# Design review: a nanobody against a YlxR domain-containing protein

This site on a YlxR domain-containing protein from Nocardioidaceae mixes aliphatic side chains, acidic groups and exposed backbone. A nanobody must cover the greasy patches while finding partners for the polar groups it takes out of water.

Target sequence: MTTPVRMCAGCRGRADKPTLVRLVWDGGSAVTIDEQQLLPGRGVYVHPACVERALKTRALARGLRRQLDAAAVRNVLASLSVG

Starting nanobody: EVQLLESGGGLVQAGDSLRLSCAASGRTSSISFMGWFRQAPGKEREFVAAINGSGDSTYYADSVKGRFTISRDNAKNTVYLQMNSLKPEDTAIYYCAAFPSVTYGSSGGGLRSAYWGQGTQVTVSS

Computed backbone of the complex, before any changes:
């Protein structure tokens, strides 16, 4: 009942927080992928399957107010055990 | 690729201080957050402290606020954790972590979401 819910930046659908990948702004010029959702600060969430669309539409960049390197995001996500 | 070399752990008594260091090498120009996490036996790894890439924002777990201070020397690509007023509850393996940037112009970021050191044991006896 109290599982946190977040909106996916890609499909804009609501989802349980643990099913999403978090990207977090570091307070300066950088953004990192917070795979285990352990880092402090505010971030944006996206389904793993929605990442390509969210990059193409710039939804992730808009939410983070930072331009992302799509290849870097893809490479990091390809290395995750869940995908 | 980024390699992290931790140092400064050890056995101390309650109330003592220790300073941990973590030197990063490799493609360090793309690193955003660096920080410290710890894992006590039988517990999940928990966040301790983090500092952003520029060094102007620091973050601490509530359990260490006022006792621990994180700092960063970007010329040496090294992060420090000054641990004061240590308690037995601080006993854990402390891991340094570095989180690559995926911001455009970050030299392609890293190939992983995080790079971890091998850990350094901190033991605080009562």
């Amino acid at each position: 009942m109290t599982t946190p819910v977040r909106m996916c930046a890609g499909c804009r659908g609501r989802a349980d927080k643990p099913t999403l990948v978090r990207l977090v702004w570091d307070g300066g010029s950088a953004v990192t992928i917070d795979e285990q959702q352990l880092l402090p600060g505010r971030g944006v969430y996206v389904h793993p399957a929605c990442v390509e669309r969210a990059l193409k539409t710039r939804a992730l960049a808009r939410g983070l107010r930072r331009q992302l390197d799509a290849a870097a995001v893809r490479n990091v996500l390809a290395s995750l055990s869940v995908g | 690729e980024v390699q992290l070399l931790e140092s400064g752990g050890g056995l101390v008594q309650a109330g003592d201080s220790l300073r941990l260091s973590c030197a990063a090498s490799g493609r360090t120009s793309s690193i955003s957050f660096m920080g410290w996490f710890r894992q006590a036996p039988g517990k999940e790894r928990e966040f301790v402290a983090a500092i952003n890439g520029s060094g102007d924002s620091t973050y601490y777990a509530d359990s260490v606020k006022g006792r621990f201070t994180i700092s960063r020397d970007n010329a040496k690509n090294t992060v420090y954790l000054q641990m004061n007023s240590l308690k037995p509850e601080d006993t854990a393996i402390y891991y340094c972590a570095a989180f690559p940037s995926v911001t455009y112009g970050s030299s392609g970021g890293g190939l992983r979401s995080a790079y971890w050191g091998q850990g350094t044991q901190v033991t605080v006896s009562s």

All structures and binding outcomes here are computed predictions, not measurements. Numbering runs sequentially along each chain, without an antibody scheme. Each mutant is made from and compared with the incumbent, the best design so far.

## 1. Y104P

With Y104P, predicted binding moves upward. In CDR3, Y104 packs against target Q67 and shares a backbone hydrogen bond with it. Proline gives up that bond but touches both Q67 and L68, while binder T103 trades a hydrogen bond for packing on target A30 and V31. The added nonpolar contact may explain the gain. This mutant becomes the incumbent.

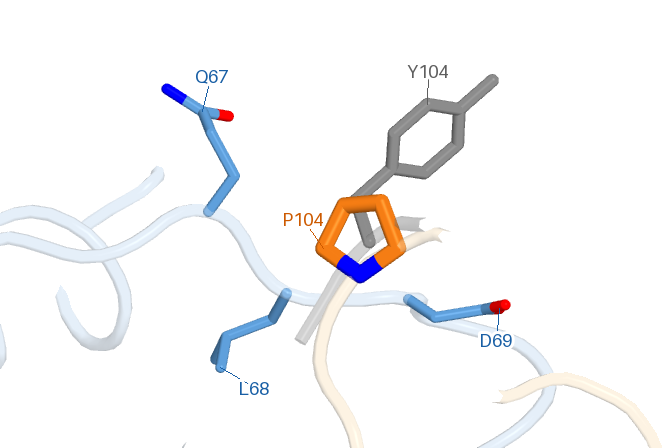
Y104P beside target Q67, L68 and D69, with the old side chain gray, the new one orange and target residues blue. The close-ups each come from a single predicted structure, whose polar contacts are dashed; the discussion ignores those that don't recur across predictions.

## 2. Y59S/T103V

Once Y59S/T103V is introduced, the nanobody is predicted to bind more weakly. Serine in CDR2 still meets target P40, and valine in CDR3 still meets A30 and V31. However, the backbones of binder G53 and L111 lose hydrogen bonds to target D26 and S79. Neither replacement can be blamed alone, and both are dropped.

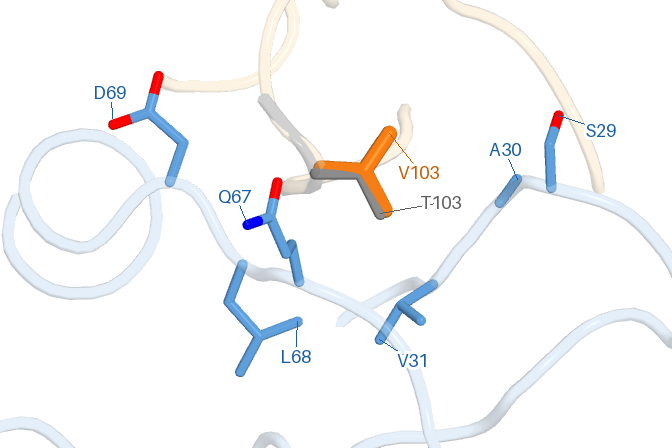
T103V near target S29, A30, V31 and Q67 to D69.

## 3. S106Q/S113A

It would seem that S106Q/S113A leaves predicted affinity where it was. In CDR3, glutamine gives the loosely engaged position 106 a hydrogen bond to target S29, while alanine gives up packing on target I33 and a bond to E35. Gains and losses may cancel. The incumbent stays.

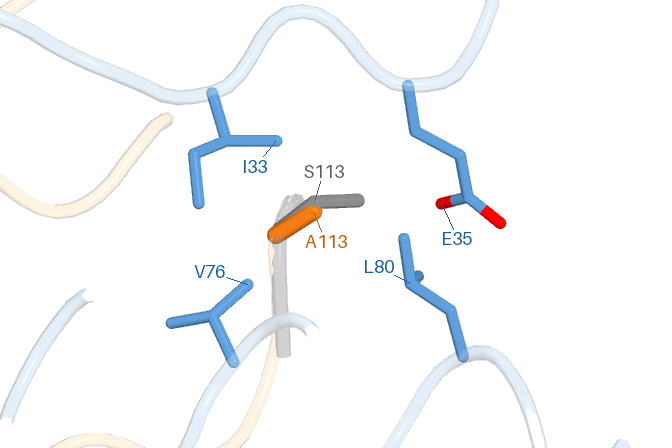
S113A near target I33, E35, V76 and L80.

## 4. Y59V

Y59V moves predicted binding in neither direction. Valine rests against target P40 as tyrosine does, and binder F33 takes over a P40 contact from framework F47. The aromatic ring at 59 appears dispensable, but the replacement is not kept.

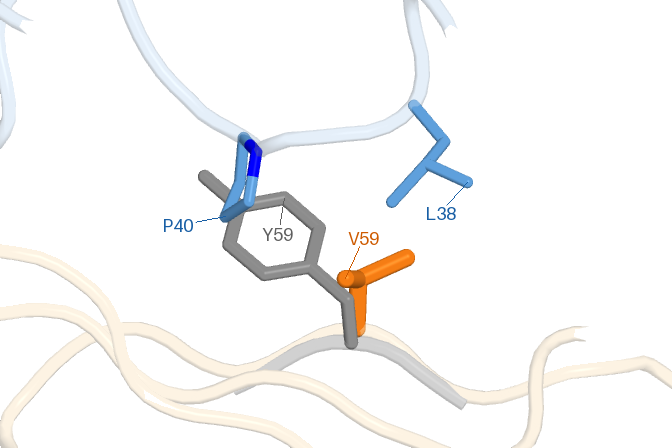
Y59V near target L38 and P40, with the old binder laid onto the new pose.

## 5. F99L

With F99L in place, the nanobody becomes a far weaker predicted binder. In CDR3, F99 lies against target T32 and L39; the mutant has no reliable bound arrangement. Leucine is also hydrophobic, so the ring's size or flat shape probably matters. F99 stays.

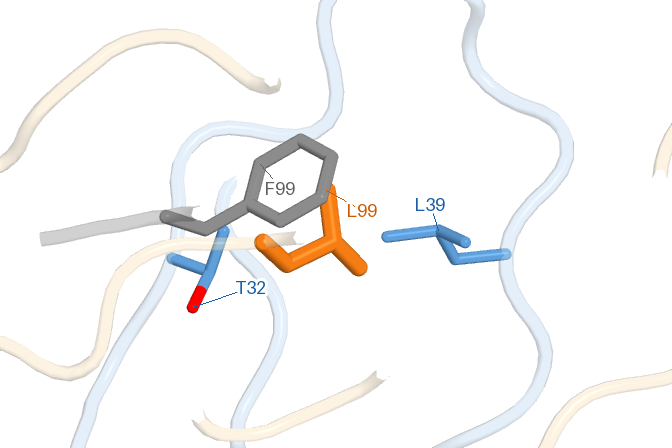
F99L beside target T32 and L39.

## 6. S32H/F99S

S32H/F99S appears to leave computed affinity far lower. It removes both the CDR1 serine that hydrogen-bonds to target D26 and the ring covering target T32 and L39, and no dependable complex emerges. Given mutant 5, losing the ring could suffice, leaving histidine's effect unknown. Neither replacement is kept.

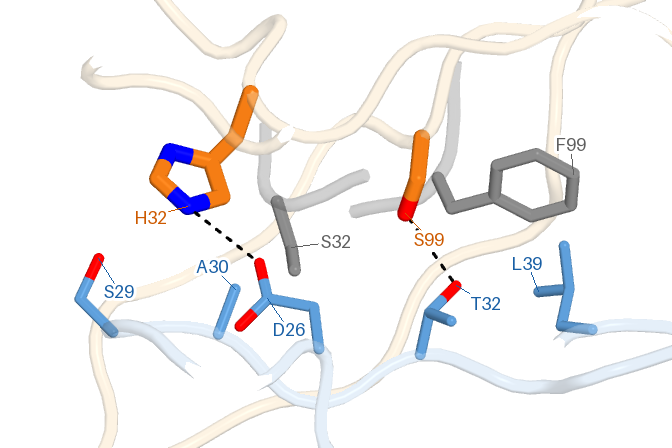
S32H/F99S among target D26, S29, A30, T32 and L39.

## 7. F33N/N52K

For F33N/N52K, the predicted direction is sharply downward. In CDR1, F33 covers target V24, D26 and L39, while N52 in CDR2 bonds to the backbone of that same D26. The mutant cannot be placed with confidence and is discarded. Lost hydrophobic cover, a poorly fitting lysine or both could be responsible.

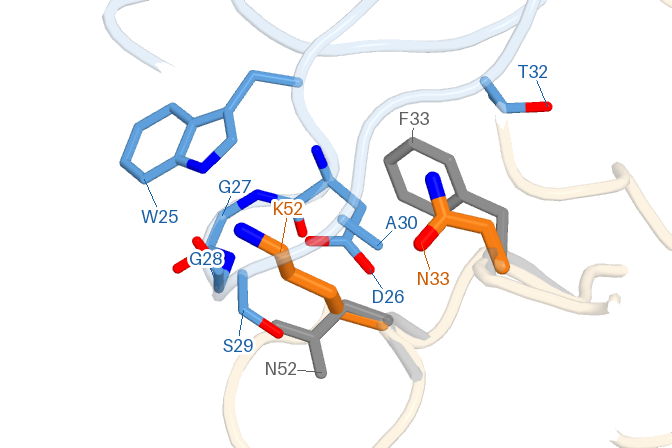
F33N/N52K laid onto the earlier design's pose, near target W25 to A30 and T32.

## 8. L111F

Once L111F is introduced, modelled binding weakens. In CDR3, L111 bonds through its backbone to target S79; phenylalanine instead lies against the target helix at V76 and L80. Binder F99 loses its packing on target T32, and binder S101 and V102 lose contacts with target V31. The larger ring may pull the loop off that strand. L111 stays.

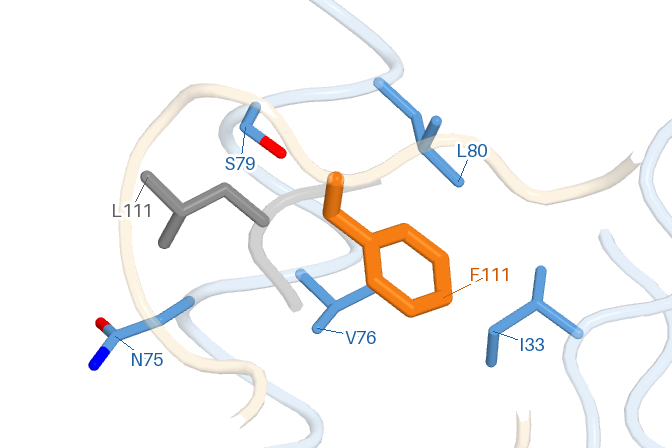
L111F near target I33, N75, V76, S79 and L80.

## 9. S101D

S101D seems to leave expected affinity unchanged. Aspartate preserves this CDR3 position's hydrogen bond to the backbone of target V31 and adds contact with A30. Elsewhere, contacts with target I33 and S79 lapse, perhaps offsetting the addition. The incumbent stands.

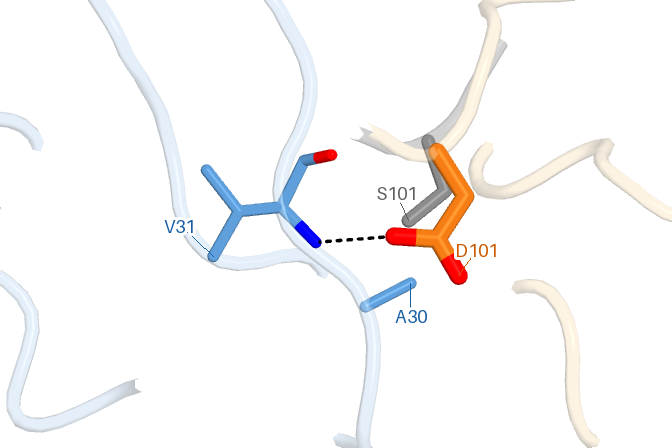
S101D beside target A30 and V31.

## 10. V102W/S106Y

V102W/S106Y sends predicted binding steeply downward. Binder V102 nestles among target V31, I33, A72 and V73 and pairs its backbone with those of V31 and D69, whereas binder S106 only grazes the surface. Tryptophan is plausibly too large for this pocket, though paired replacements and an uncertain pose leave that unproven. Both are dropped.

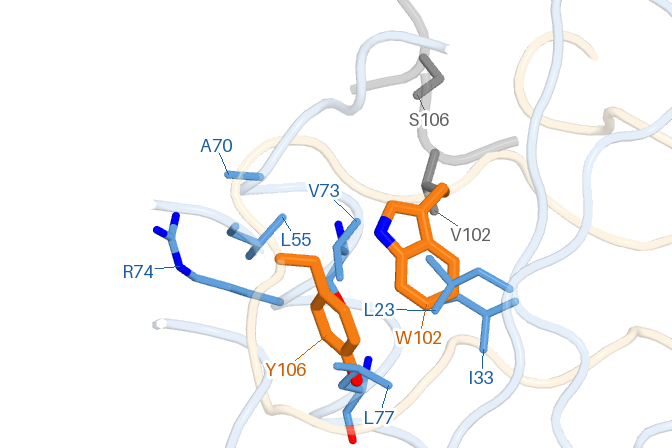
V102W/S106Y laid onto the earlier design's pose, near target L23, I33, L55, V73 and L77.

## 11. N52F/T103R

With N52F/T103R, the nanobody is expected to bind far more weakly. Phenylalanine lacks the amide with which N52 can bond to the backbone of target D26, and arginine puts a long, charged chain where threonine meets target A30 and V31. No credible pose results, and either could be the cause. The incumbent remains.

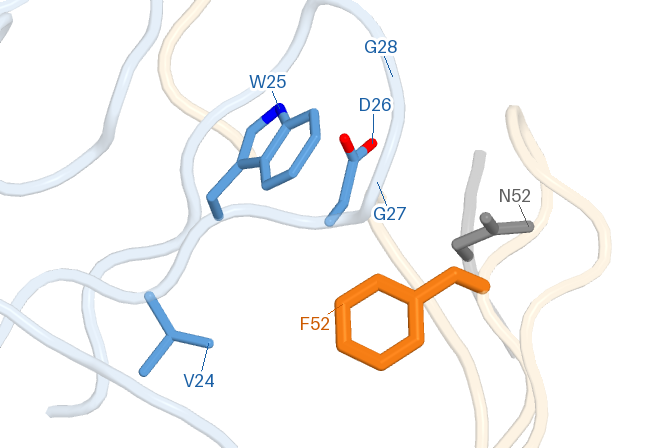
N52F beside target V24 to G28.

## 12. S101A

It would seem that S101A leaves modelled affinity about level. Alanine loses serine's hydrogen bond to the backbone of target V31 and only brushes A30 and V31. Together with S101D, this suggests that the side chain contributes little. The replacement is not carried forward.

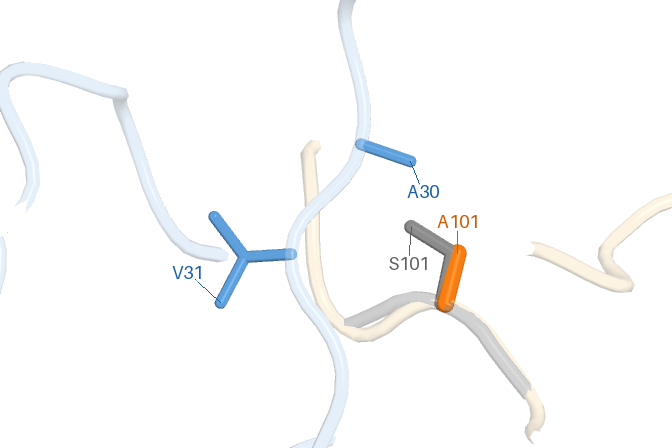
S101A beside target A30 and V31.

## 13. F33A/S57A

Under F33A/S57A, predicted binding falls a long way, and the mutant is set aside without a trustworthy pose. In CDR2, S57 scarcely reaches target D26 and G27, whereas binder F33 covers target V24, D26 and L39. The missing ring is the likelier cause, although it is not tested alone.

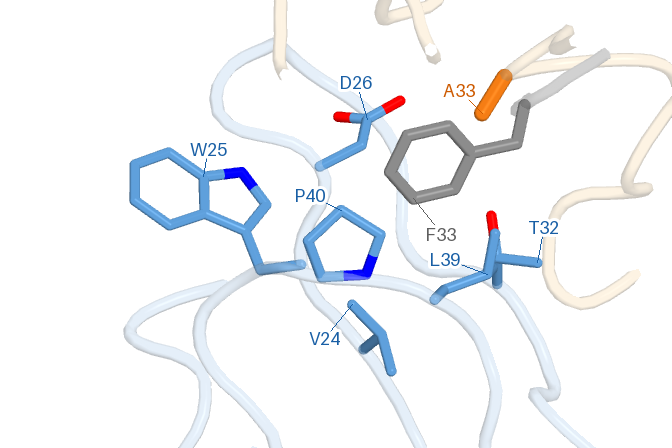
F33A among target V24, W25, D26, T32, L39 and P40.

## 14. S113R

Once S113R is introduced, predicted binding is neither tighter nor weaker. Arginine lies against target S79, giving up serine's contacts with I33 and E35. Despite its positive charge, it shows no salt bridge to target E35. The incumbent keeps serine.

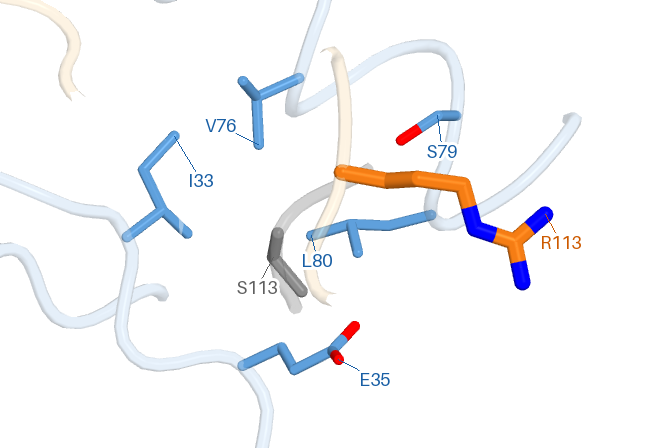
S113R near target I33, E35, V76, S79 and L80.

## 15. Y59I/S113E

Y59I/S113E appears to leave predicted affinity much lower. Isoleucine maintains contact with target P40. Glutamate touches target L80 but replaces a hydrogen bond to E35 with a nearby like charge. Since valine at 59 and arginine at 113 are tolerated, repulsion is the more plausible explanation. Neither replacement is kept.

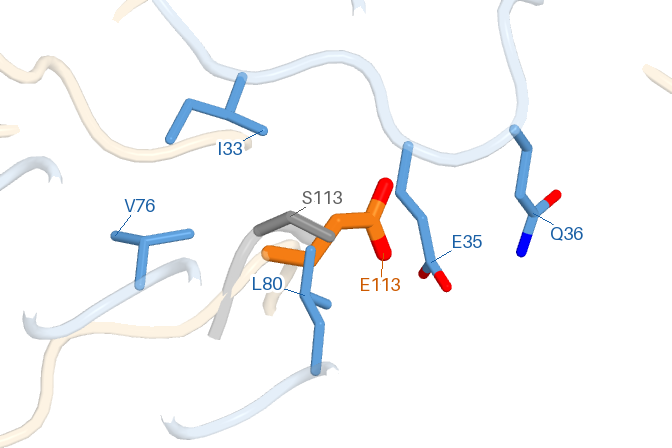
S113E near target I33, E35, Q36, V76 and L80.

## 16. P104F/S106N

For P104F/S106N, the predicted direction is upward. Phenylalanine keeps proline's packing on target Q67 and L68 and restores the backbone bond to Q67, while asparagine only skims target S29. Binder S107 and T103 gain bonds to target D69 and V31, though S101 loses its bond and T103 its packing. Combining packing with backbone pairing at 104 may help, but the replacements are not separated. Both enter the new incumbent.

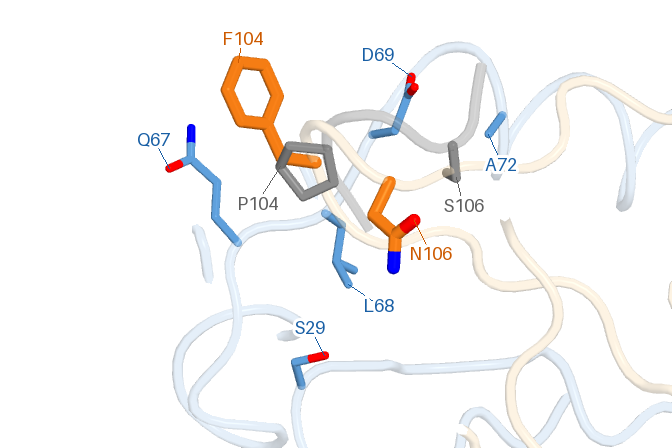
P104F/S106N near target S29, Q67, L68, D69 and A72.

## 17. N52R/V102S

With N52R/V102S in place, the nanobody becomes a far weaker predicted binder. Arginine replaces the compact amide beside target D26, and serine offers a small polar group to the pocket lined by target V31, I33, A72 and V73. Either mismatch could explain why no convincing complex forms. The incumbent holds.

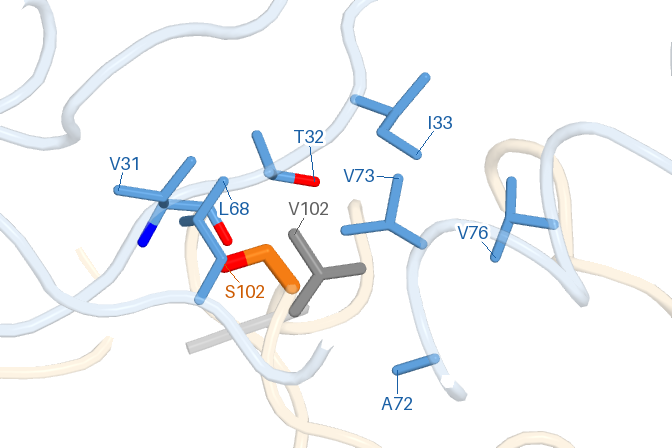
V102S laid onto the earlier design's pose, among target V31, I33, L68, A72, V73 and V76.

## 18. S32D/S113A

It would seem that S32D/S113A leaves computed affinity far lower. Aspartate bonds to target T32 but sets a negative charge beside target D26, serine's former partner, while alanine loses the bond to target E35. The pose shifts, breaking backbone bonds from binder G53 and P100 to target D26 and T32. S113A is tolerated within mutant 3, so repulsion is the stronger suspect. Both replacements are dropped.

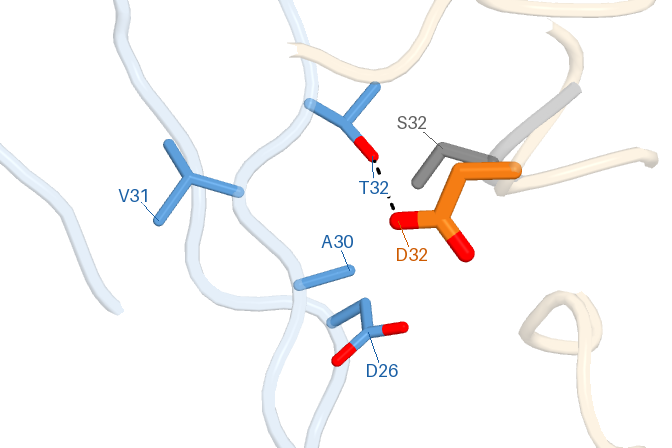
S32D near target D26, A30, V31 and T32, with the old binder laid onto the new pose.

## What this target asks of a binder

The best design is mutant 16, which differs from the start by Y104F/S106N. It is predicted to bind better than the starting nanobody, with moderate confidence in the interface.

Final sequence: EVQLLESGGGLVQAGDSLRLSCAASGRTSSISFMGWFRQAPGKEREFVAAINGSGDSTYYADSVKGRFTISRDNAKNTVYLQMNSLKPEDTAIYYCAAFPSVTFGNSGGGLRSAYWGQGTQVTVSS

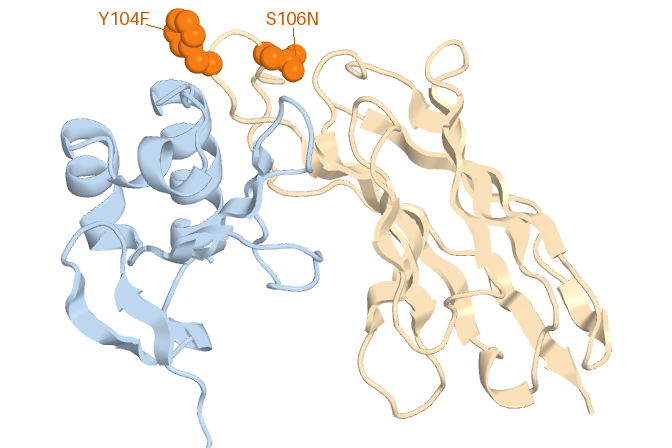
The final complex, with the target pale blue, the binder pale orange and the Y104F/S106N side chains as orange spheres.

The predictions favor an aromatic ring at binder position 99, over target T32 and L39, where even leucine falls far short. They also favor a ring at 33, a compact amide at 52 beside target D26, and a valine-sized hydrophobe at 102 between the target's strand and helix, although that evidence comes from paired replacements.

At binder position 104, both improved designs carry a nonpolar residue that reaches target L68, and the best also pairs its backbone with target Q67. Leucine is preferred to phenylalanine at 111. Positions 59, 101 and 113 accept some variation without predicted gain.

The predictions argue against acidic side chains at binder positions 32 and 113, which face target D26 and E35, and against added bulk that loosens CDR3's hold on the target strand from V31 to I33.